# Designing a nanobody against a DUF5615 protein

Target, the DUF5615 domain-containing protein of Rhizobium rhizogenes: MKLLVDECLSPQLAQRARDAGFGESSHVTWMNKAGWKDWELKGFILEGDWTFVTINSVDFRGPRSNPGSSGEYAGVDLHAGLICFNAPDGIRRDAQLEMLDAAIQIIEEHGGEIINMLIEVTLEDDGIEAQIFSLPPQELD

Starting nanobody, numbered sequentially along its chain: DVQLQASGGGSVQAGGSLRLSCVASQNLSDDWVLGWYRQVPGSQRERVALIKGSKTKYAGSVEGRFTISRDNAKNSIYLQMNNLKPEDSAVYYCRADESKVYWGQGTQVTVSS

Co-folded model of the target and the binder:
Amino acid sequence: MKLLVDECLSPQLAQRARDAGFGESSHVTWMNKAGWKDWELKGFILEGDWTFVTINSVDFRGPRSNPGSSGEYAGVDLHAGLICFNAPDGIRRDAQLEMLDAAIQIIEEHGGEIINMLIEVTLEDDGIEAQIFSLPPQELD
Amino acid sequence: DVQLQASGGGSVQAGGSLRLSCVASQNLSDDWVLGWYRQVPGSQRERVALIKGSKTKYAGSVEGRFTISRDNAKNSIYLQMNNLKPEDSAVYYCRADESKVYWGQGTQVTVSS
Repeated sequence: MKLLVDECLSPQLAQRARDAGFGESSHVTWMNKAGWKDWELKGFILEGDWTFVTINSVDFRGPRSNPGSSGEYAGVDLHAGLICFNAPDGIRRDAQLEMLDAAIQIIEEHGGEIINMLIEVTLEDDGIEAQIFSLPPQELD
Repeated sequence: DVQLQASGGGSVQAGGSLRLSCVASQNLSDDWVLGWYRQVPGSQRERVALIKGSKTKYAGSVEGRFTISRDNAKNSIYLQMNNLKPEDSAVYYCRADESKVYWGQGTQVTVSS
């Protein structure tokens, strides 16, 4: 598995993922994709089998109450996983690293890959919560 | 829980063919992601092929040589491996992904040059 970190998140997340055993992980700017439109980036993500990490959750996942109903992953039947960081305000770099660690923990518990899964990582006042869901949603998920 | 039983591994000369089978303990849904992975000792398990409904995806190193398929009546997943190369030698694992991930026990494939 290899993580691609979105432009608005720290490149240190890509190095953290490499250190955690995902040695091919990268950052959008390291791949010369900075400033790409979401639909262009989606094509690159899917063709390369990237697990994508983003803070622009709605643009990719759609509304949190109905994941996959819109956004770039709508209608995608087969993907290597999506990790959405959620916070009411911006996320400091240390918090981003902690949120990534929480996502990696779930990935490892899930057998080291999150095919057709969505990890929601939420920063709250009293900590970080991470949950995993099917994307596209399965019946009664 | 879903139990997966993999079989069909063996030894074959380069250029040869093998067919791997994986039988599930319950009916397979078209909504599940099913697949084959392989592992060489000391390396991470790598994805070989995936199937969901009629959609398939292959690792670049096996595309055109390997074909994943399913038979829902037999609760089975298959991997047809043609034109085998020594670098295809590994333990092959089937995977089913519904609410959580299930793995088969693995079947050894050895390709001699």

All structures and binding outcomes here are computational predictions, and none has been measured.

## Candidate 1

Problem: The binder's Val33 (CDR1) rests against the target's Leu78, Ile115 and Asn116, and its Lys52 (CDR2) hydrogen-bonds to the backbone of target Asp77. What do V33H and K52N do together?

Solution: They bring a predicted loss, so the starting design remains the reference, the best so far. No reliable pose emerges. Histidine may suit the hydrophobic patch poorly, but either mutation could be responsible.

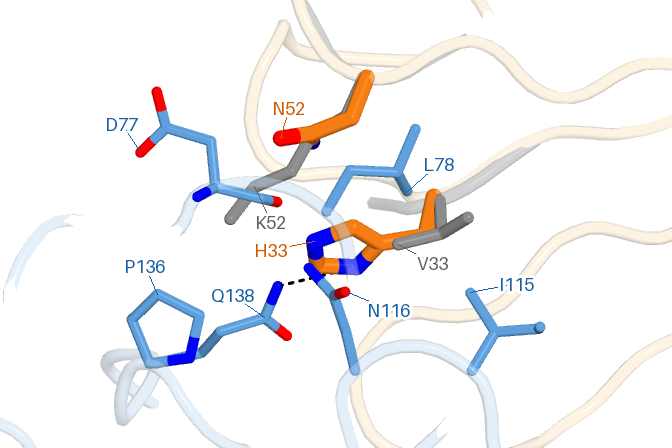
V33H and K52N, old side chains gray and new ones orange, with target Asp77, Leu78, Ile115 and their neighbours in blue. The close-ups each come from a single predicted structure, whose polar contacts are dashed; the text follows the consensus of the predictions, so the two can differ.

## Candidate 2

Problem: Binder Leu50 (CDR2) lies against target Leu78 and Ile115. Does moving its branch point with L50I matter?

Solution: The mutation is predicted to be neutral and is not kept. Isoleucine meets the same two residues, suggesting that either hydrophobic shape serves.

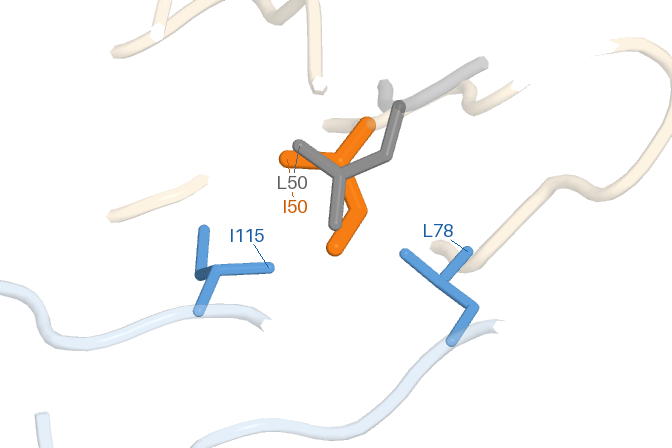
L50I beside target Leu78 and Ile115.

## Candidate 3

Problem: Binder Lys52 bonds to the backbone of target Asp77, while binder Ser99 (CDR3) grazes target Gln138. How do K52R and S99L fare?

Solution: The pair is predicted to be beneficial and becomes the reference. Arg52 keeps the bond, adds a salt bridge to Asp77 and reaches target Pro136. Leu99 only brushes target His110, Met117 and Ser134. Either the charge pairing or the added hydrophobic surface could help.

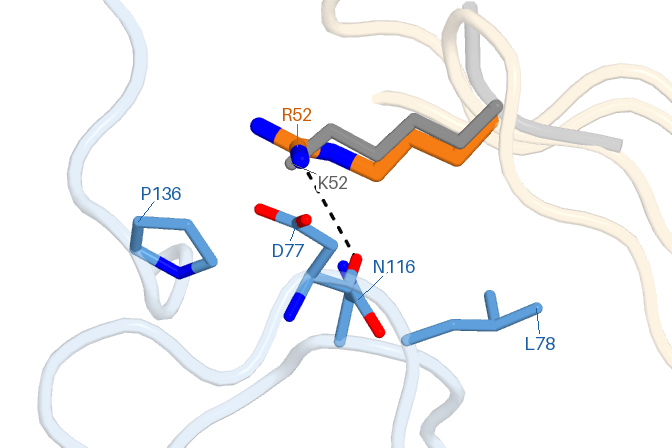
K52R with target Asp77, Leu78, Asn116 and Pro136.

## Candidate 4

Problem: Binder Val33 now sits on target Ile115 and Asn116, and binder Leu99 skims target His110, Met117 and Ser134. What follows from V33L with L99A?

Solution: A large predicted loss follows, and the reference stands. Without a dependable pose the cause is uncertain: leucine may crowd position 33, or alanine may give up useful surface at 99.

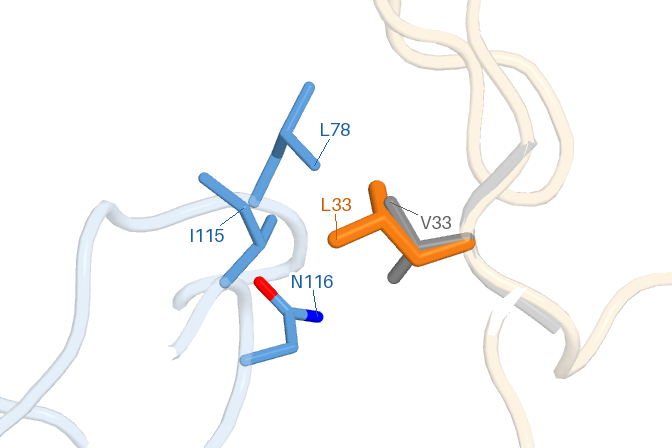
V33L laid onto the reference pose, with target Leu78, Ile115 and Asn116.

## Candidate 5

Problem: Binder Glu98 (CDR3) leans on target Gln138 and hydrogen-bonds to it. What is the effect of E98S?

Solution: It is predicted to be advantageous and is carried forward. Ser98 makes only faint contact with target Ser134 and Gln138, but binder Val33 regains target Leu78, and binder Arg95 forms a salt bridge with target Glu113. A shorter side chain may let the loop settle better.

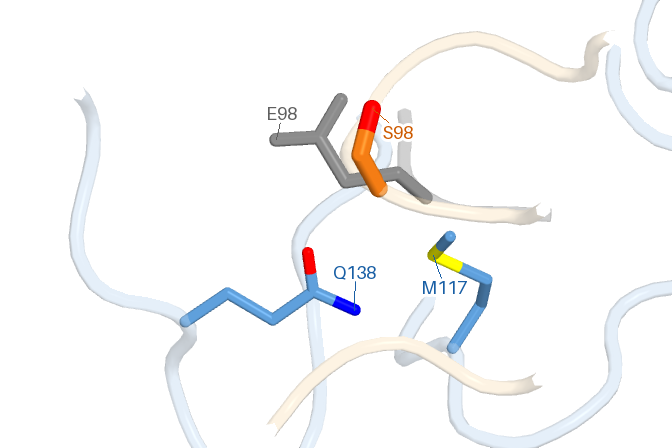
E98S near target Met117 and Gln138.

## Candidate 6

Problem: Binder Asp97 (CDR3) uses its backbone to hydrogen-bond with target Gln138. How does D97S compare?

Solution: A predicted gain makes this the new reference. The contacts do not explain it: Ser97 has no steady partner, and binder Arg47 and Arg95 lose their salt bridges to target Glu113. One possible contribution is that binder Asp31 no longer sits near the like charge of target Glu139.

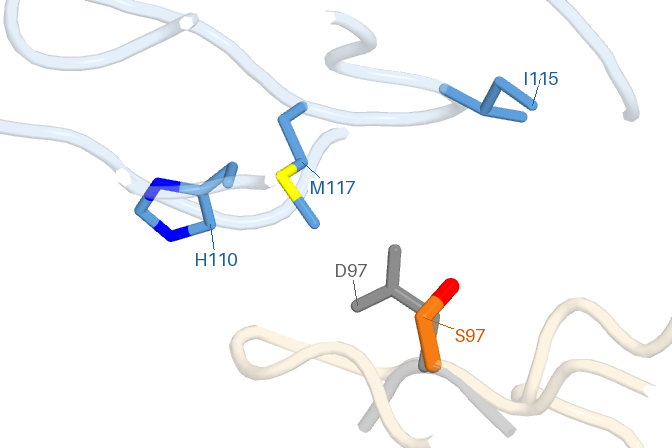
D97S with target His110, Ile115 and Met117.

## Candidate 7

Problem: Binder Gly53 (CDR2) has no lasting contact with the target. What does adding a side chain through G53N do?

Solution: The predicted effect is neutral, so glycine stays. Asn53 hydrogen-bonds to target Asp77, while binder Asp31 loses its packing against target Gln138. The new bond may be worth little more than the bonds to water it replaces.

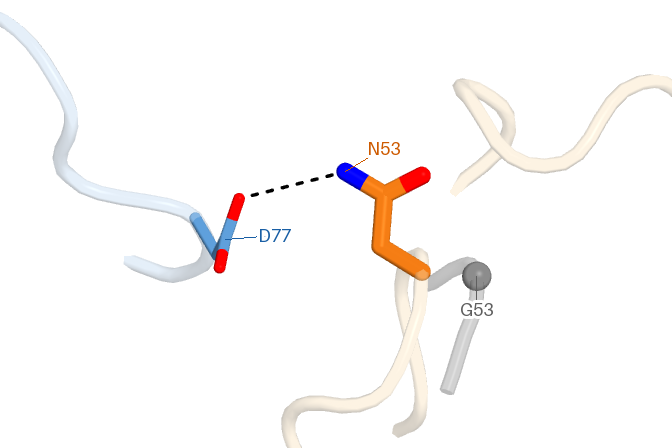
G53N beside target Asp77.

## Candidate 8

Problem: Binder Lys55 (CDR2) lies against target Asp77. How does K55R, which keeps the charge, perform?

Solution: It is predicted to be deleterious and is dropped. Arg55 touches target Leu78 as well as Asp77, so the contacts offer no clear reason.

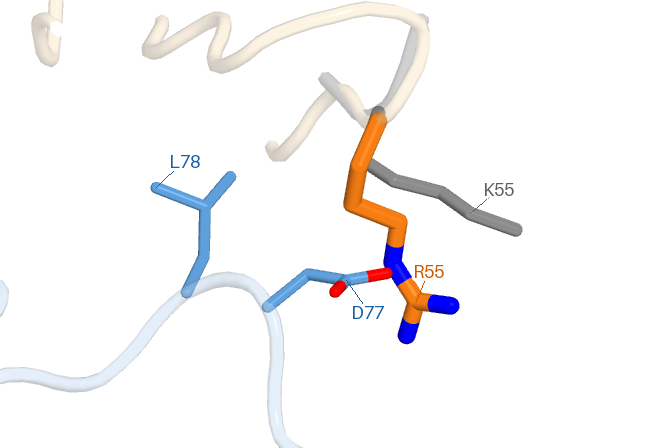
K55R with target Asp77 and Leu78.

## Candidate 9

Problem: Binder Ser98 lightly contacts target Met117, Ser134 and Gln138. What happens with S98D?

Solution: Aspartate is predicted to be tolerated, leaving the reference unchanged. The same light contacts persist. Since this acid does about as well as serine, the drawback of glutamate here may be length more than charge.

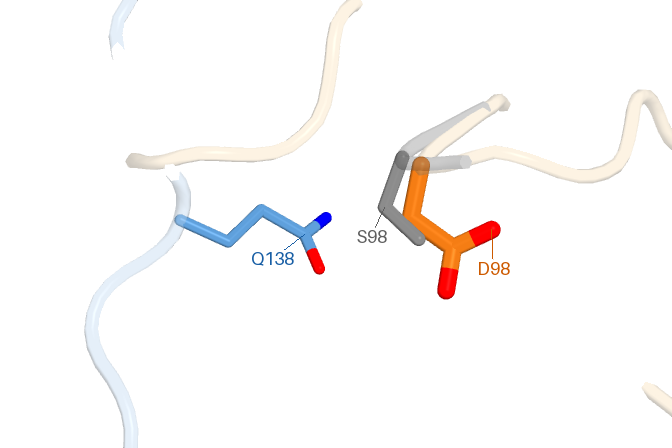
S98D near target Gln138.

## Candidate 10

Problem: Binder Val101 (CDR3) just reaches target His110 and Met117. What does the larger ring of V101Y bring?

Solution: The result is a predicted loss, and valine stays. Tyr101 hydrogen-bonds to the backbones of target Glu109 and Gly111 and presses on His110 and Gly111, but binder Tyr37 loses its bond to target Glu113. Fitting the ring may disturb its surroundings.

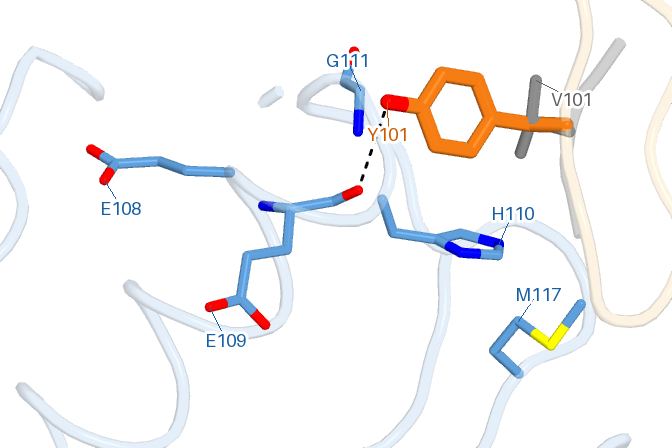
V101Y with target Glu109, His110, Gly111 and Met117.

## Candidate 11

Problem: Binder Leu99 now rests on target Ile132 and Phe133, and its backbone bonds to target His110. How does L99S fare?

Solution: It is predicted to be damaging, so leucine is retained. Ser99 merely grazes target His110, Met117, Ser134 and Asp141. A small polar group probably cannot cover this hydrophobic stretch of strand.

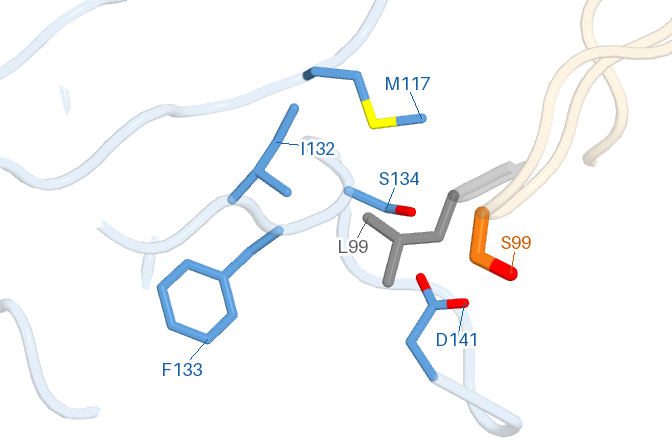
L99S with target Met117, Ile132, Phe133 and Ser134.

## Candidate 12

Problem: Binder Lys55 meets target Asp77, and binder Ser98 brushes target Met117, Ser134 and Gln138. What if K55R and S98D are combined?

Solution: Together they are predicted to be neutral, and neither is kept. Arg55 again adds target Leu78, and Asp98 keeps the faint contacts. These do not explain why the loss from K55R alone disappears.

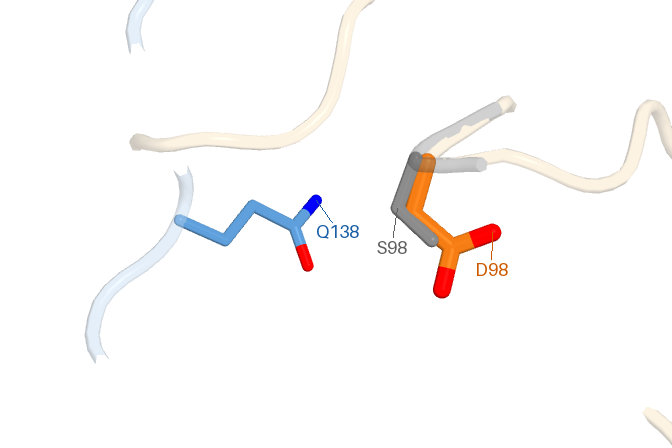
S98D beside target Gln138.

## Candidate 13

Problem: Binder Arg52 forms a salt bridge with target Asp77 and lies on Leu78 and Pro136, while binder Arg95 (CDR3) hardly contacts target Ile115. What do R52K and R95L do?

Solution: They give a large predicted gain, and both enter the reference. Lys52 keeps only Leu78. Leu95 and binder Tyr37 settle against Ile115, and binder Gln44 reaches target Met1 and Phe22. Hydrophobic packing around Ile115 plausibly outweighs lost polar links, including binder Lys57's salt bridge to target Asp49, though neither mutation is tested alone.

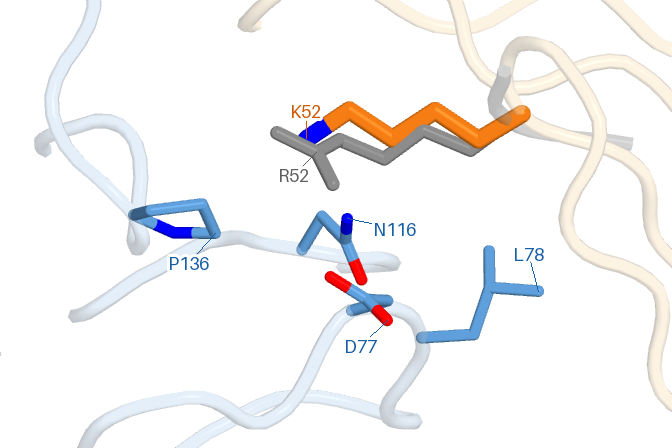
R52K with target Asp77, Leu78, Asn116 and Pro136.

## Candidate 14

Problem: The backbone of binder Asp31 (CDR1) bonds to target Gln138, and binder Leu95 sits on target Ile115. What comes of D31N with L95R?

Solution: The pair is predicted to be strongly deleterious and is discarded. Asn31 keeps the bond, but the pose shifts, Arg95 only skims target Glu113 and Ile115, and the contacts just gained by binder Tyr37 and Gln44 vanish. This reversal points to position 95 without excluding a role for D31N.

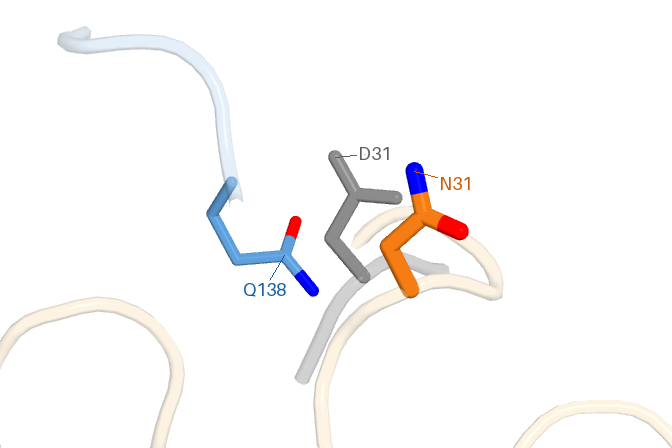
D31N beside target Gln138.

## Candidate 15

Problem: Binder Asp31 holds target Gln138 through its backbone. How does the hydrophobic mutation D31L compare?

Solution: It is predicted to be tolerated but is not adopted. The bond survives, probably because it needs no particular side chain. Binder Leu99 trades target Ile132 and Phe133 for His110 and Leu140.

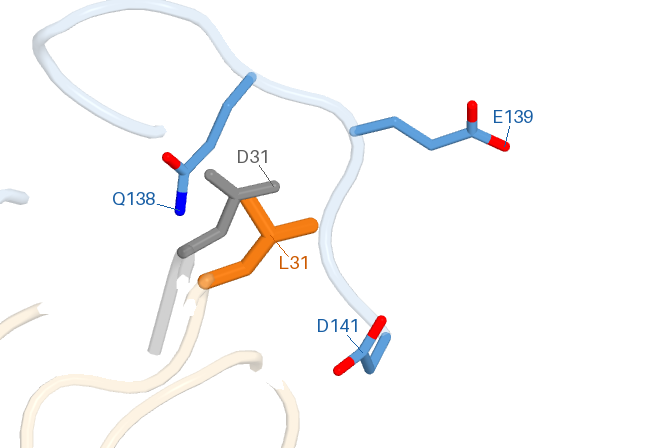
D31L with target Gln138, Glu139 and Asp141.

## Candidate 16

Problem: Binder Ser97 now lightly touches target Ile115 and Met117. What does the extra methyl group of S97T do?

Solution: It causes a large predicted loss, so serine stays. Thr97 grazes only Ile115, binder Leu99 leaves target Ile132 and Phe133, and binder Gln44 loses its bond to the backbone of target Glu24. Branching may distort a loop with little room to spare.

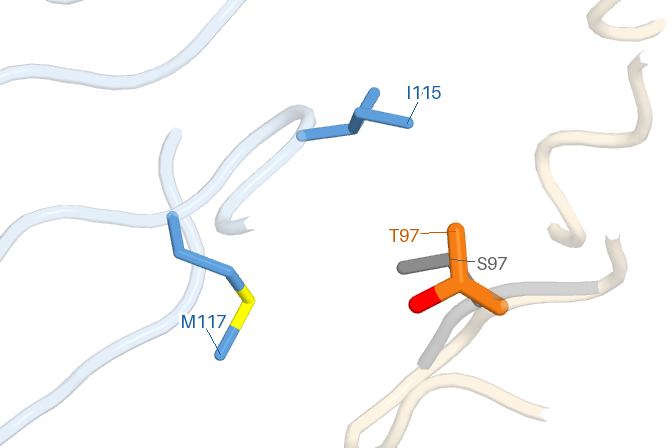
S97T with target Ile115 and Met117.

## What the target favors

The best design is candidate 13, which carries R95L, D97S, E98S and S99L and shows a large predicted gain over the start, with a confidently modelled interface.

Final sequence: DVQLQASGGGSVQAGGSLRLSCVASQNLSDDWVLGWYRQVPGSQRERVALIKGSKTKYAGSVEGRFTISRDNAKNSIYLQMNNLKPEDSAVYYCLASSLKVYWGQGTQVTVSS

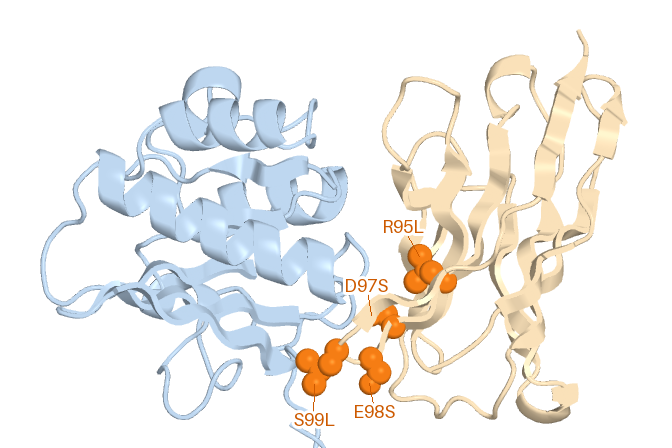
The final complex, target pale blue and binder pale orange, with side chains that differ from the start as orange spheres.

The predictions favor a hydrophobic center, with binder Val33, Tyr37, Leu50 and Leu95 covering the patch formed by target Leu78 and Ile115. Isoleucine also serves at 50. In CDR3 they favor serine at 97, a short residue at 98, and leucine at 99 against target Ile132 and Phe133.

Polar contacts surround this center. Binder Arg47 and Lys55 pair with target Asp49 and Asp77 respectively, while binder Gln44, Lys57, Val101 and Trp103 hydrogen-bond to the target's backbone.

On the binder, the predictions disfavor threonine or aspartate at 97, glutamate at 98, serine at 99, tyrosine at 101 and K55R alone. Arginine at 95 and larger residues at 33 also look unfavorable, though that evidence comes only from paired mutations.